# Designing a nanobody against a DUF302 domain-containing protein from unclassified Thermoplasmatales

Target sequence: MPDGLYYREFASPFEKVLEDVKSKLVDSGFTVFAVIDHRKAAASVGMDMFPATVIIFGNPAGGTNLMKESPTMAIDMPSRILVLGNGATKVFFNKMEYVKERHSPGEKSEIGSKFDLKVIGLLESLA

Starting nanobody, numbered sequentially along the chain: QVQLVESGGGLVQAGGSLRLSCAASESISNFKLMGWFRQAPGPEREFVATILTKHPITYYRNSVKGRFTISRDNAKNTVYLQMNNMKPEDTAVYYCAAFVDYESVYDGDGAYWGQGTQVTVSS

This is the structural model for those sequences.
């Protein structure tokens, strides 16, 4: 397992899990800024791909504070969730505390770990 | 009902090590998080470390990062805090806590608490 990832496997099909994650993020007060469909992108150049969709999401208030502490954080924001359909449906979350360590924002803030626990909590609440 | 019993506290010289244990009276998988807090003379407990009971995910107070390691043994219903390179400012009563939701760990609300174990770091 790569460093910095939260991971959960789901019994439900890829499309149901994808919609459930998107809906839960919005219901929890996050903005979904973009959805990157890698399978659709591969198909556009004539290539086959397993389902792999990245949800780009965040909360401007929390993100702004992290970027004010370490401006280079902006290259790694907003946050990302991957829904993967290569076999069983899997959800990965790119933990903000791990990303934050790359930019060494010091000891000033618990924002990264608080954000991570909120996202993990909502992902764990899915059926 | 839920009981958390800390052990392993004591006196240690600066630079030394100490390992705390927290035995739970029920399966720690019944909780979302287990953690360690500490209280020096003063008004509030401060967060030290937390671990998710179903994932290998940990978070630390920045001042202990790299020196302290939280771990768990679900089969023994026990959580550990390995404290290395200890400093006088680590002197406190250390409390084990268990949480039923993910967001409460930094507020300390809605937790089950142990009775605490004294840790004293001499210079």
């Amino acid at each position: 397992m790569p460093d910095g990832l939260y991971y959960r496997e789901f019994a439900s099909p890829f499309e149901k899990v994808l919609e459930d994650v998107k809906s839960k993020l919005v219901d929890s007060g996050f903005t979904v800024f973009a959805v990157i469909d890698h399978r659709k992108a591969a198909a556009s150049v004539g290539m086959d791909m397993f389902p792999a969709t990245v949800i780009i999401f965040g909360n401007p208030a929390g993100g702004t504070n992290l970027m004010k502490e370490s401006p280079t954080m902006a290259i790694d924001m907003p946050s990302r969730i991957l829904v993967l359909g290569n076999g069983a449906t899997k959800v990965f979350f790119n933990k903000m505390e791990y990303v934050k360590e790359r930019h060494s924002p010091g000891e000033k803030s618990e924002i990264g770990s608080k954000f991570d626990l909120k996202v993990i909590g909502l992902l764990e609440s899915l059926a | 009902q839920v009981q958390l019993v800390e052990s392993g506290g004591g006196l240690v010289q600066a630079g030394g090590s100490l390992r705390l244990s927290c035995a739970a009276s029920e399966s720690i998988s019944n909780f979302k998080l287990m953690g360690w807090f500490r209280q020096a003379p003063g008004p509030e407990r401060e967060f030290v470390a937390t671990i998710l009971t179903k994932h290998p995910i940990t978070y630390y107070r920045n001042s202990v990062k790299g020196r302290f390691t939280i771990s768990r043994d679900n089969a023994k219903n026990t959580v550990y805090l390995q404290m290395n390179n200890m400093k006088p400012e680590d002197t406190a009563v250390y409390y084990c806590a268990a949480f039923v939701d993910y967001e409460s760990v930094y507020d300390g609300d809605g937790a089950y608490w142990g009775q605490g174990t004294q840790v004293t770091v001499s210079s």

Nothing here was measured: all structures and all effects on binding are computed predictions.

## L52F, Y59L and Y102K

With L52F and Y59L in CDR2 and Y102K in CDR3, predicted binding deteriorates sharply versus the starting design. Originally, the binder's L52 and Y102 both touch target I120, while Y59 hydrogen-bonds to target D116. Leucine cannot make that bond, and lysine brings charge to a largely nonpolar patch. Either could matter, but the candidate has no reliable pose and is dropped.

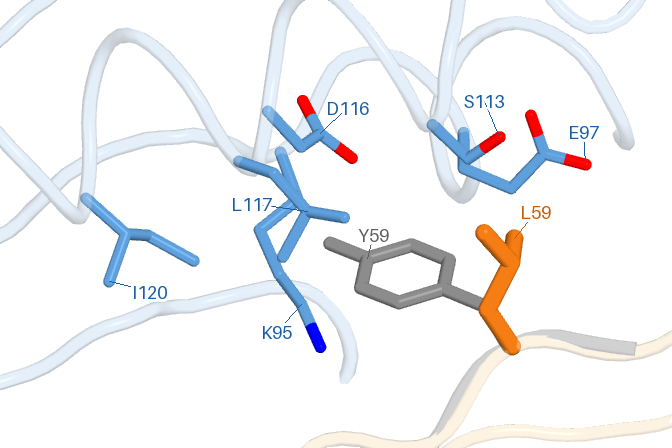
Y59L, laid onto the earlier pose near target S113, D116 and L117, with the old side chain gray, the new one orange and target residues blue. Throughout, dashed lines are the polar contacts of just the one model drawn; the description keeps to bonds found in a majority of the models.

## I57L

In the presence of I57L, in CDR2, predicted binding appears greatly diminished. The isoleucine rests against target Y6, and its isomer yields no dependable placement. Since both are equally hydrophobic, side-chain shape is the likely issue. I57 stays.

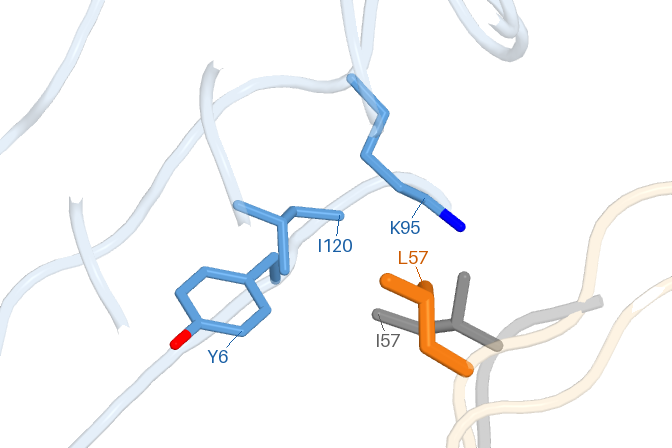
I57L beside target Y6, K95 and I120.

## H55Y and Y59W

Following H55Y and Y59W in CDR2, the binder is expected to bind far less tightly. Its H55 touches target Y6 and hydrogen-bonds to target E124, and Y59 bonds to target D116. Larger rings may disturb these arrangements, though the uncertain pose leaves this unresolved. Neither edit is kept.

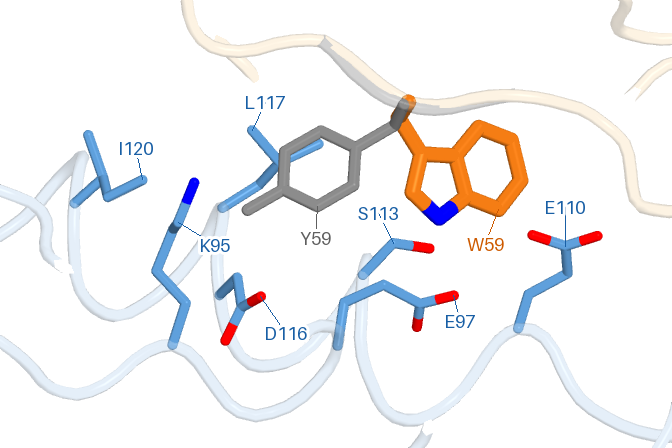
Y59W, overlaid on the earlier pose, with target S113, D116 and L117.

## Y106F

In this model, the CDR3 edit Y106F appears to leave the binder better at binding the target. The tyrosine touches target E110, S113 and K114, hydrogen-bonding to S113. Phenylalanine gives up that bond and E110, but reaches target L117 as well as S113 and K114. Nonpolar packing here seems worth more than the hydroxyl, even though framework N62 also loses target E107. This candidate becomes the working design.

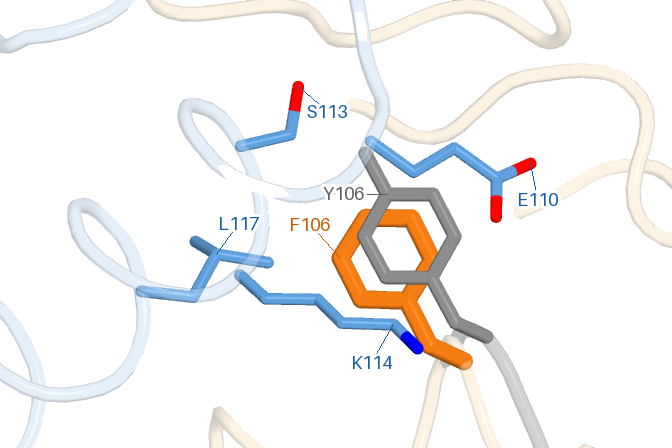
Y106F among target E110, S113, K114 and L117.

## L52V and Y102H

With L52V in CDR2 and Y102H in CDR3, computed binding falls far below that of the working design. The original residues share target I120, and Y102 also covers target L117, G121 and E124. Shrinking both may leave this helix poorly covered, although no trustworthy pose confirms it. Both edits are discarded.

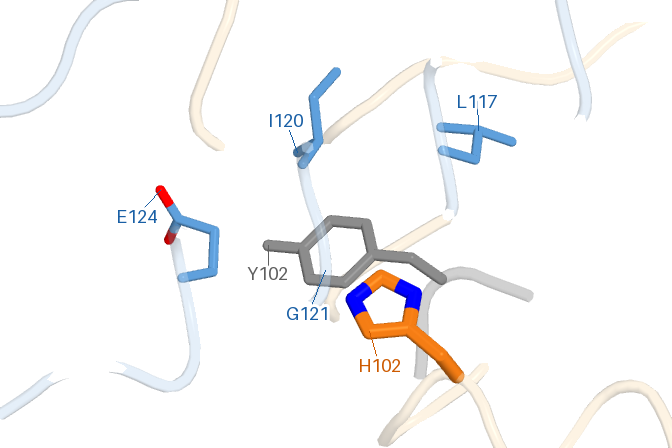
Y102H, placed on the earlier pose, near target L117, I120, G121 and E124.

## H55M and F106D

With H55M in CDR2 and F106D in CDR3, modelled binding appears much weaker. Methionine cannot donate the histidine's hydrogen bond to target E124, and aspartate puts a charge where a ring meets target L117. Both are plausible costs, but the candidate cannot be placed with confidence and is set aside.

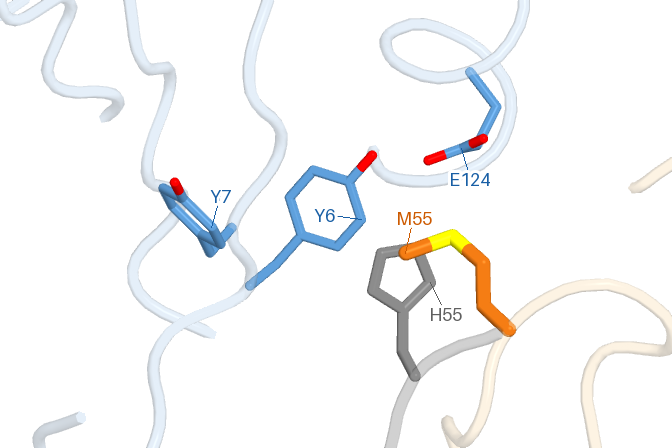
H55M near target Y6, Y7 and E124.

## L52F, I57R and Y59R

Following L52F, I57R and Y59R, all in CDR2, the binder is predicted to bind much less tightly. In the working design, both I57 and Y59 provide packing, I57 against target Y6 and K95. Arginines might suit nearby acids, but could lose that fit and be repelled by K95. No reliable pose emerges, and the edits are not retained.

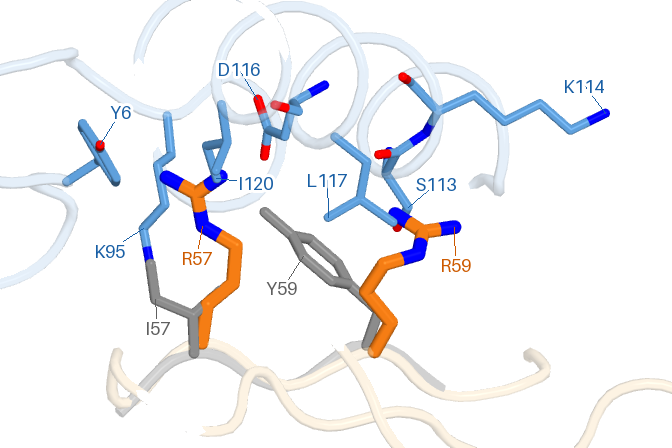
Y59R and I57R, laid onto the earlier pose, with target Y6, K95, D116 and L117.

## I57S, Y102R and F106W

In this model, I57S in CDR2 with Y102R and F106W in CDR3 leaves the binder far worse at binding. Serine offers little surface to target Y6, while arginine adds charge and tryptophan adds bulk where the old rings touch target L117. With the pose unresolved, no single cause can be assigned. The working design stands.

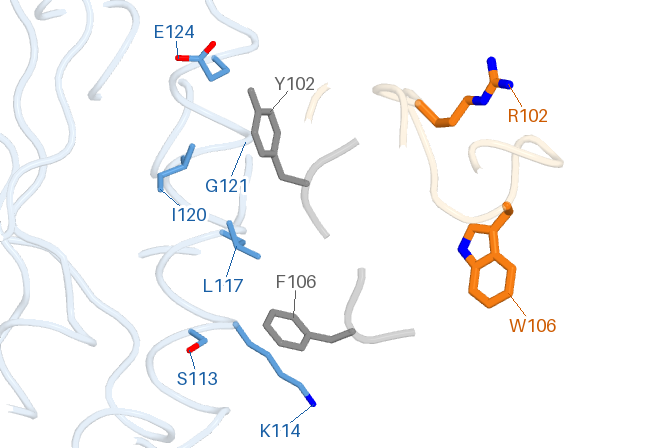
F106W and Y102R, overlaid on the earlier pose, near target K114, L117, I120 and G121.

## Y59R, E103Y and V105I

With Y59R in CDR2 and E103Y and V105I in CDR3, predicted binding deteriorates greatly. Beforehand, the binder's E103 touches target K118 and V105 only grazes target L117. Y59 is far more extensively engaged, so its loss is the leading suspect, but there is no dependable pose to check. None is kept.

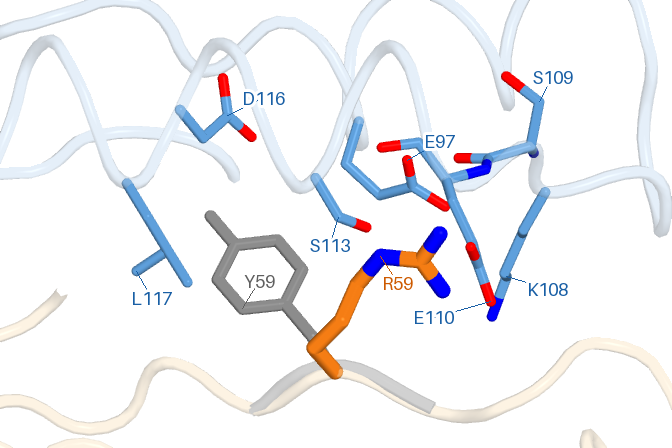
Y59R, set on the earlier pose, among target E97, S113, D116 and L117.

## L52F, H55R and P56G

In the presence of the CDR2 edits L52F, H55R and P56G, predicted binding appears enhanced. Where L52 touches only target I120, F52 spans L117, I120, G121 and E124; glycine's lack of a side chain probably lets the ring lie close to the helix. R55 replaces the histidine's hydrogen bond to target E124 with a salt bridge and hydrogen-bonds to target Y6, despite lying near the like-charged R8. Binder position 56 makes no steady contact either way, though glycine may loosen the loop.

The pose also shifts. The binder's K54 and F47 gain hydrogen bonds involving backbone atoms, to target E124 and E110 respectively, while its Y59 and K65 lose target E97 and its Y102 loses L117. The credit belongs to the set, and all three edits enter the working design.

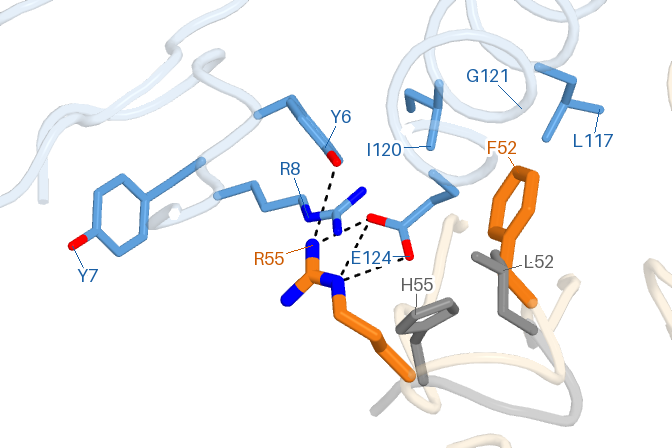
H55R and L52F, with the old binder laid onto the new pose, near target Y6, R8, I120 and E124.

## Y59F and F106Q

Following Y59F in CDR2 and F106Q in CDR3, the binder is expected to hold the target far less tightly. F59 keeps most of the tyrosine's packing but loses target K95 and the hydrogen bond to D116. Q106 bonds to the backbone of target K114 and touches K118, but leaves L117. The binder's K54 and F47 also lose their hydrogen bonds. The new contacts apparently cannot repay these losses, and the candidate is dropped.

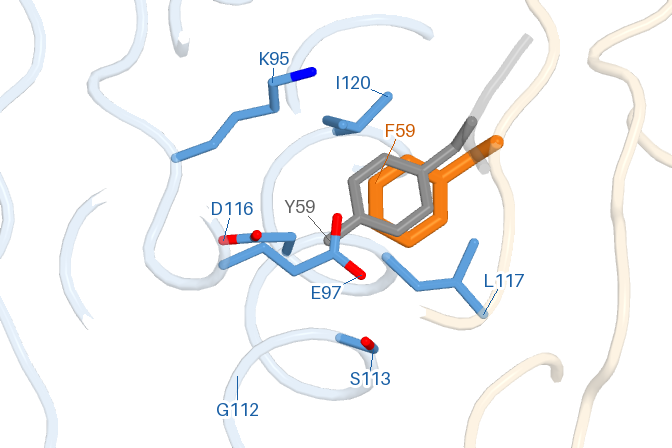
Y59F with target K95, S113, D116, L117 and I120.

## L33V, F52L and K54R

In this model, L33V in CDR1 with F52L and K54R in CDR2 makes the binder much worse at binding. Binder position 33 has no steady target contact in either form. L52 retains only target L117 from the phenylalanine's footprint, and R54 keeps the lysine's bond to the backbone of target E124 but not to L126. Reduced coverage of the helix is a likely cause. The working design is unchanged.

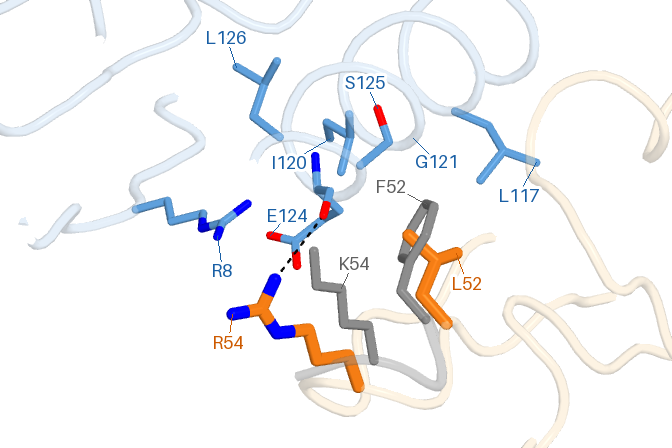
K54R and F52L near target R8, L117, E124 and L126.

## F52L

With F52L alone, predicted binding drops steeply. Removing the CDR2 ring from target L117 through E124 leaves no credible pose. Leucine served in the starting design, so the remodelled loop appears to depend on the larger, flatter side chain. F52 stays.

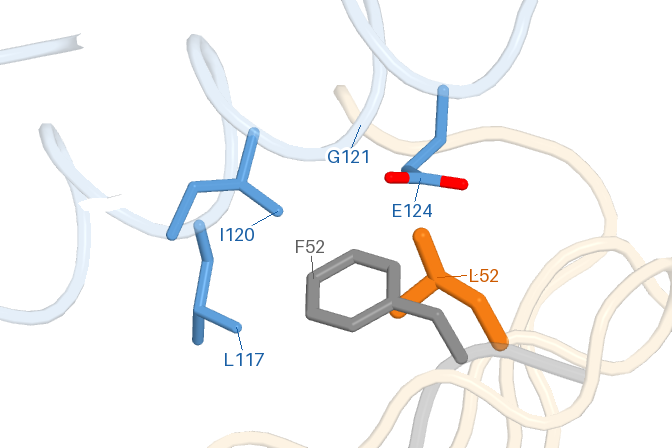
F52L against target L117, I120, G121 and E124.

## Y102F and E103D

In the presence of Y102F and E103D in CDR3, computed binding appears essentially unaffected. Either ring touches target G121, suggesting that the hydroxyl contributes little. D103 forms a salt bridge with target K118 where E103 has no steady contact, but the pair of edits brings no clear gain and is not adopted.

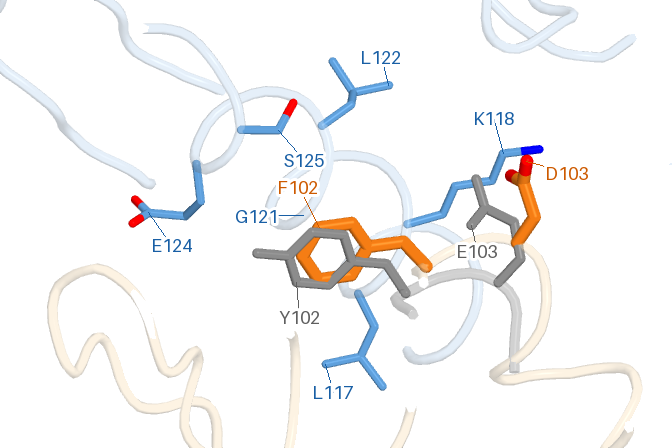
Y102F and E103D near target K118, G121 and E124.

## L33A and S104D

Following L33A in CDR1 and S104D in CDR3, the binder is predicted to bind more tightly. Neither position touches the target steadily, before or after, so direct contacts do not explain the gain. Elsewhere, the binder's T50 reaches target L117 and its R61 reaches target E110, although its E46 also approaches that like charge. The edits may let the loops settle differently. Both are kept.

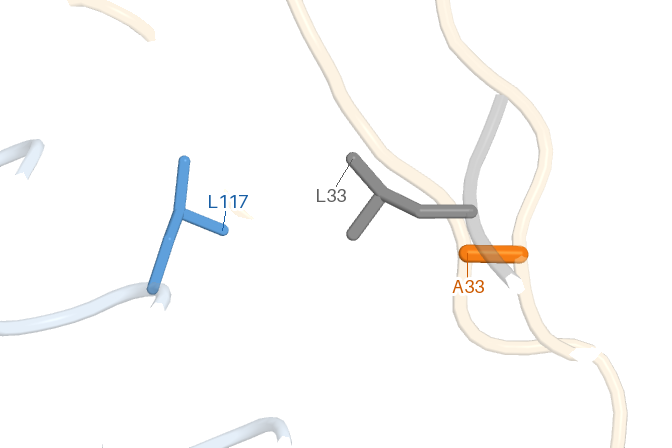
L33A, shown with target L117.

## The resulting design

The best design carries L33A, L52F, H55R, P56G, S104D and Y106F. Its interface is modelled with confidence, and its predicted binding is far better than that of the starting nanobody.

Final sequence: QVQLVESGGGLVQAGGSLRLSCAASESISNFKAMGWFRQAPGPEREFVATIFTKRGITYYRNSVKGRFTISRDNAKNTVYLQMNNMKPEDTAVYYCAAFVDYEDVFDGDGAYWGQGTQVTVSS

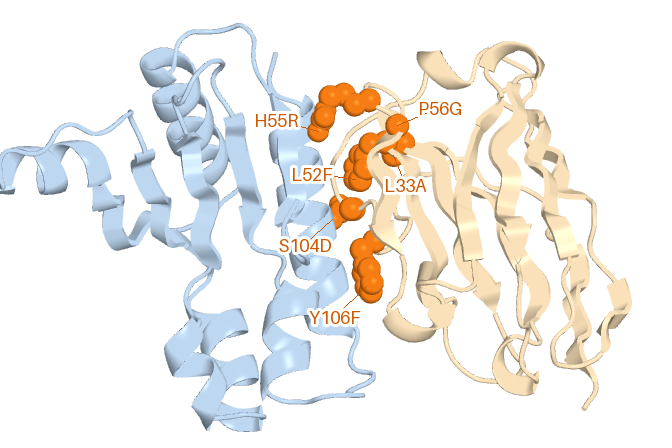
The final complex, with the target pale blue, the binder pale orange and side chains that differ from the start as orange spheres.

## What this target wants from a binder

The predictions favor aromatic coverage of the target helix around L117, I120 and G121. On the binder, this means phenylalanine at 52 and 106, the best-isolated preferences, and tyrosine or phenylalanine at 102. Tyrosine at 59 combines packing with a hydrogen bond to target D116, and isoleucine at 57 fits against target Y6.

Polar contacts surround this core. The models favor R55, alongside G56, pairing with target E124, and K54 bonding to the nearby target backbone. In the final design, the binder's R61 and D107 also form salt bridges with target E110 and K114.

The predictions argue against leucine at 57, or at 52 once CDR2 is remodelled. Replacing Y59, or placing charged or polar side chains at 102 or 106, also looks unfavorable, although those changes were only tried alongside other edits.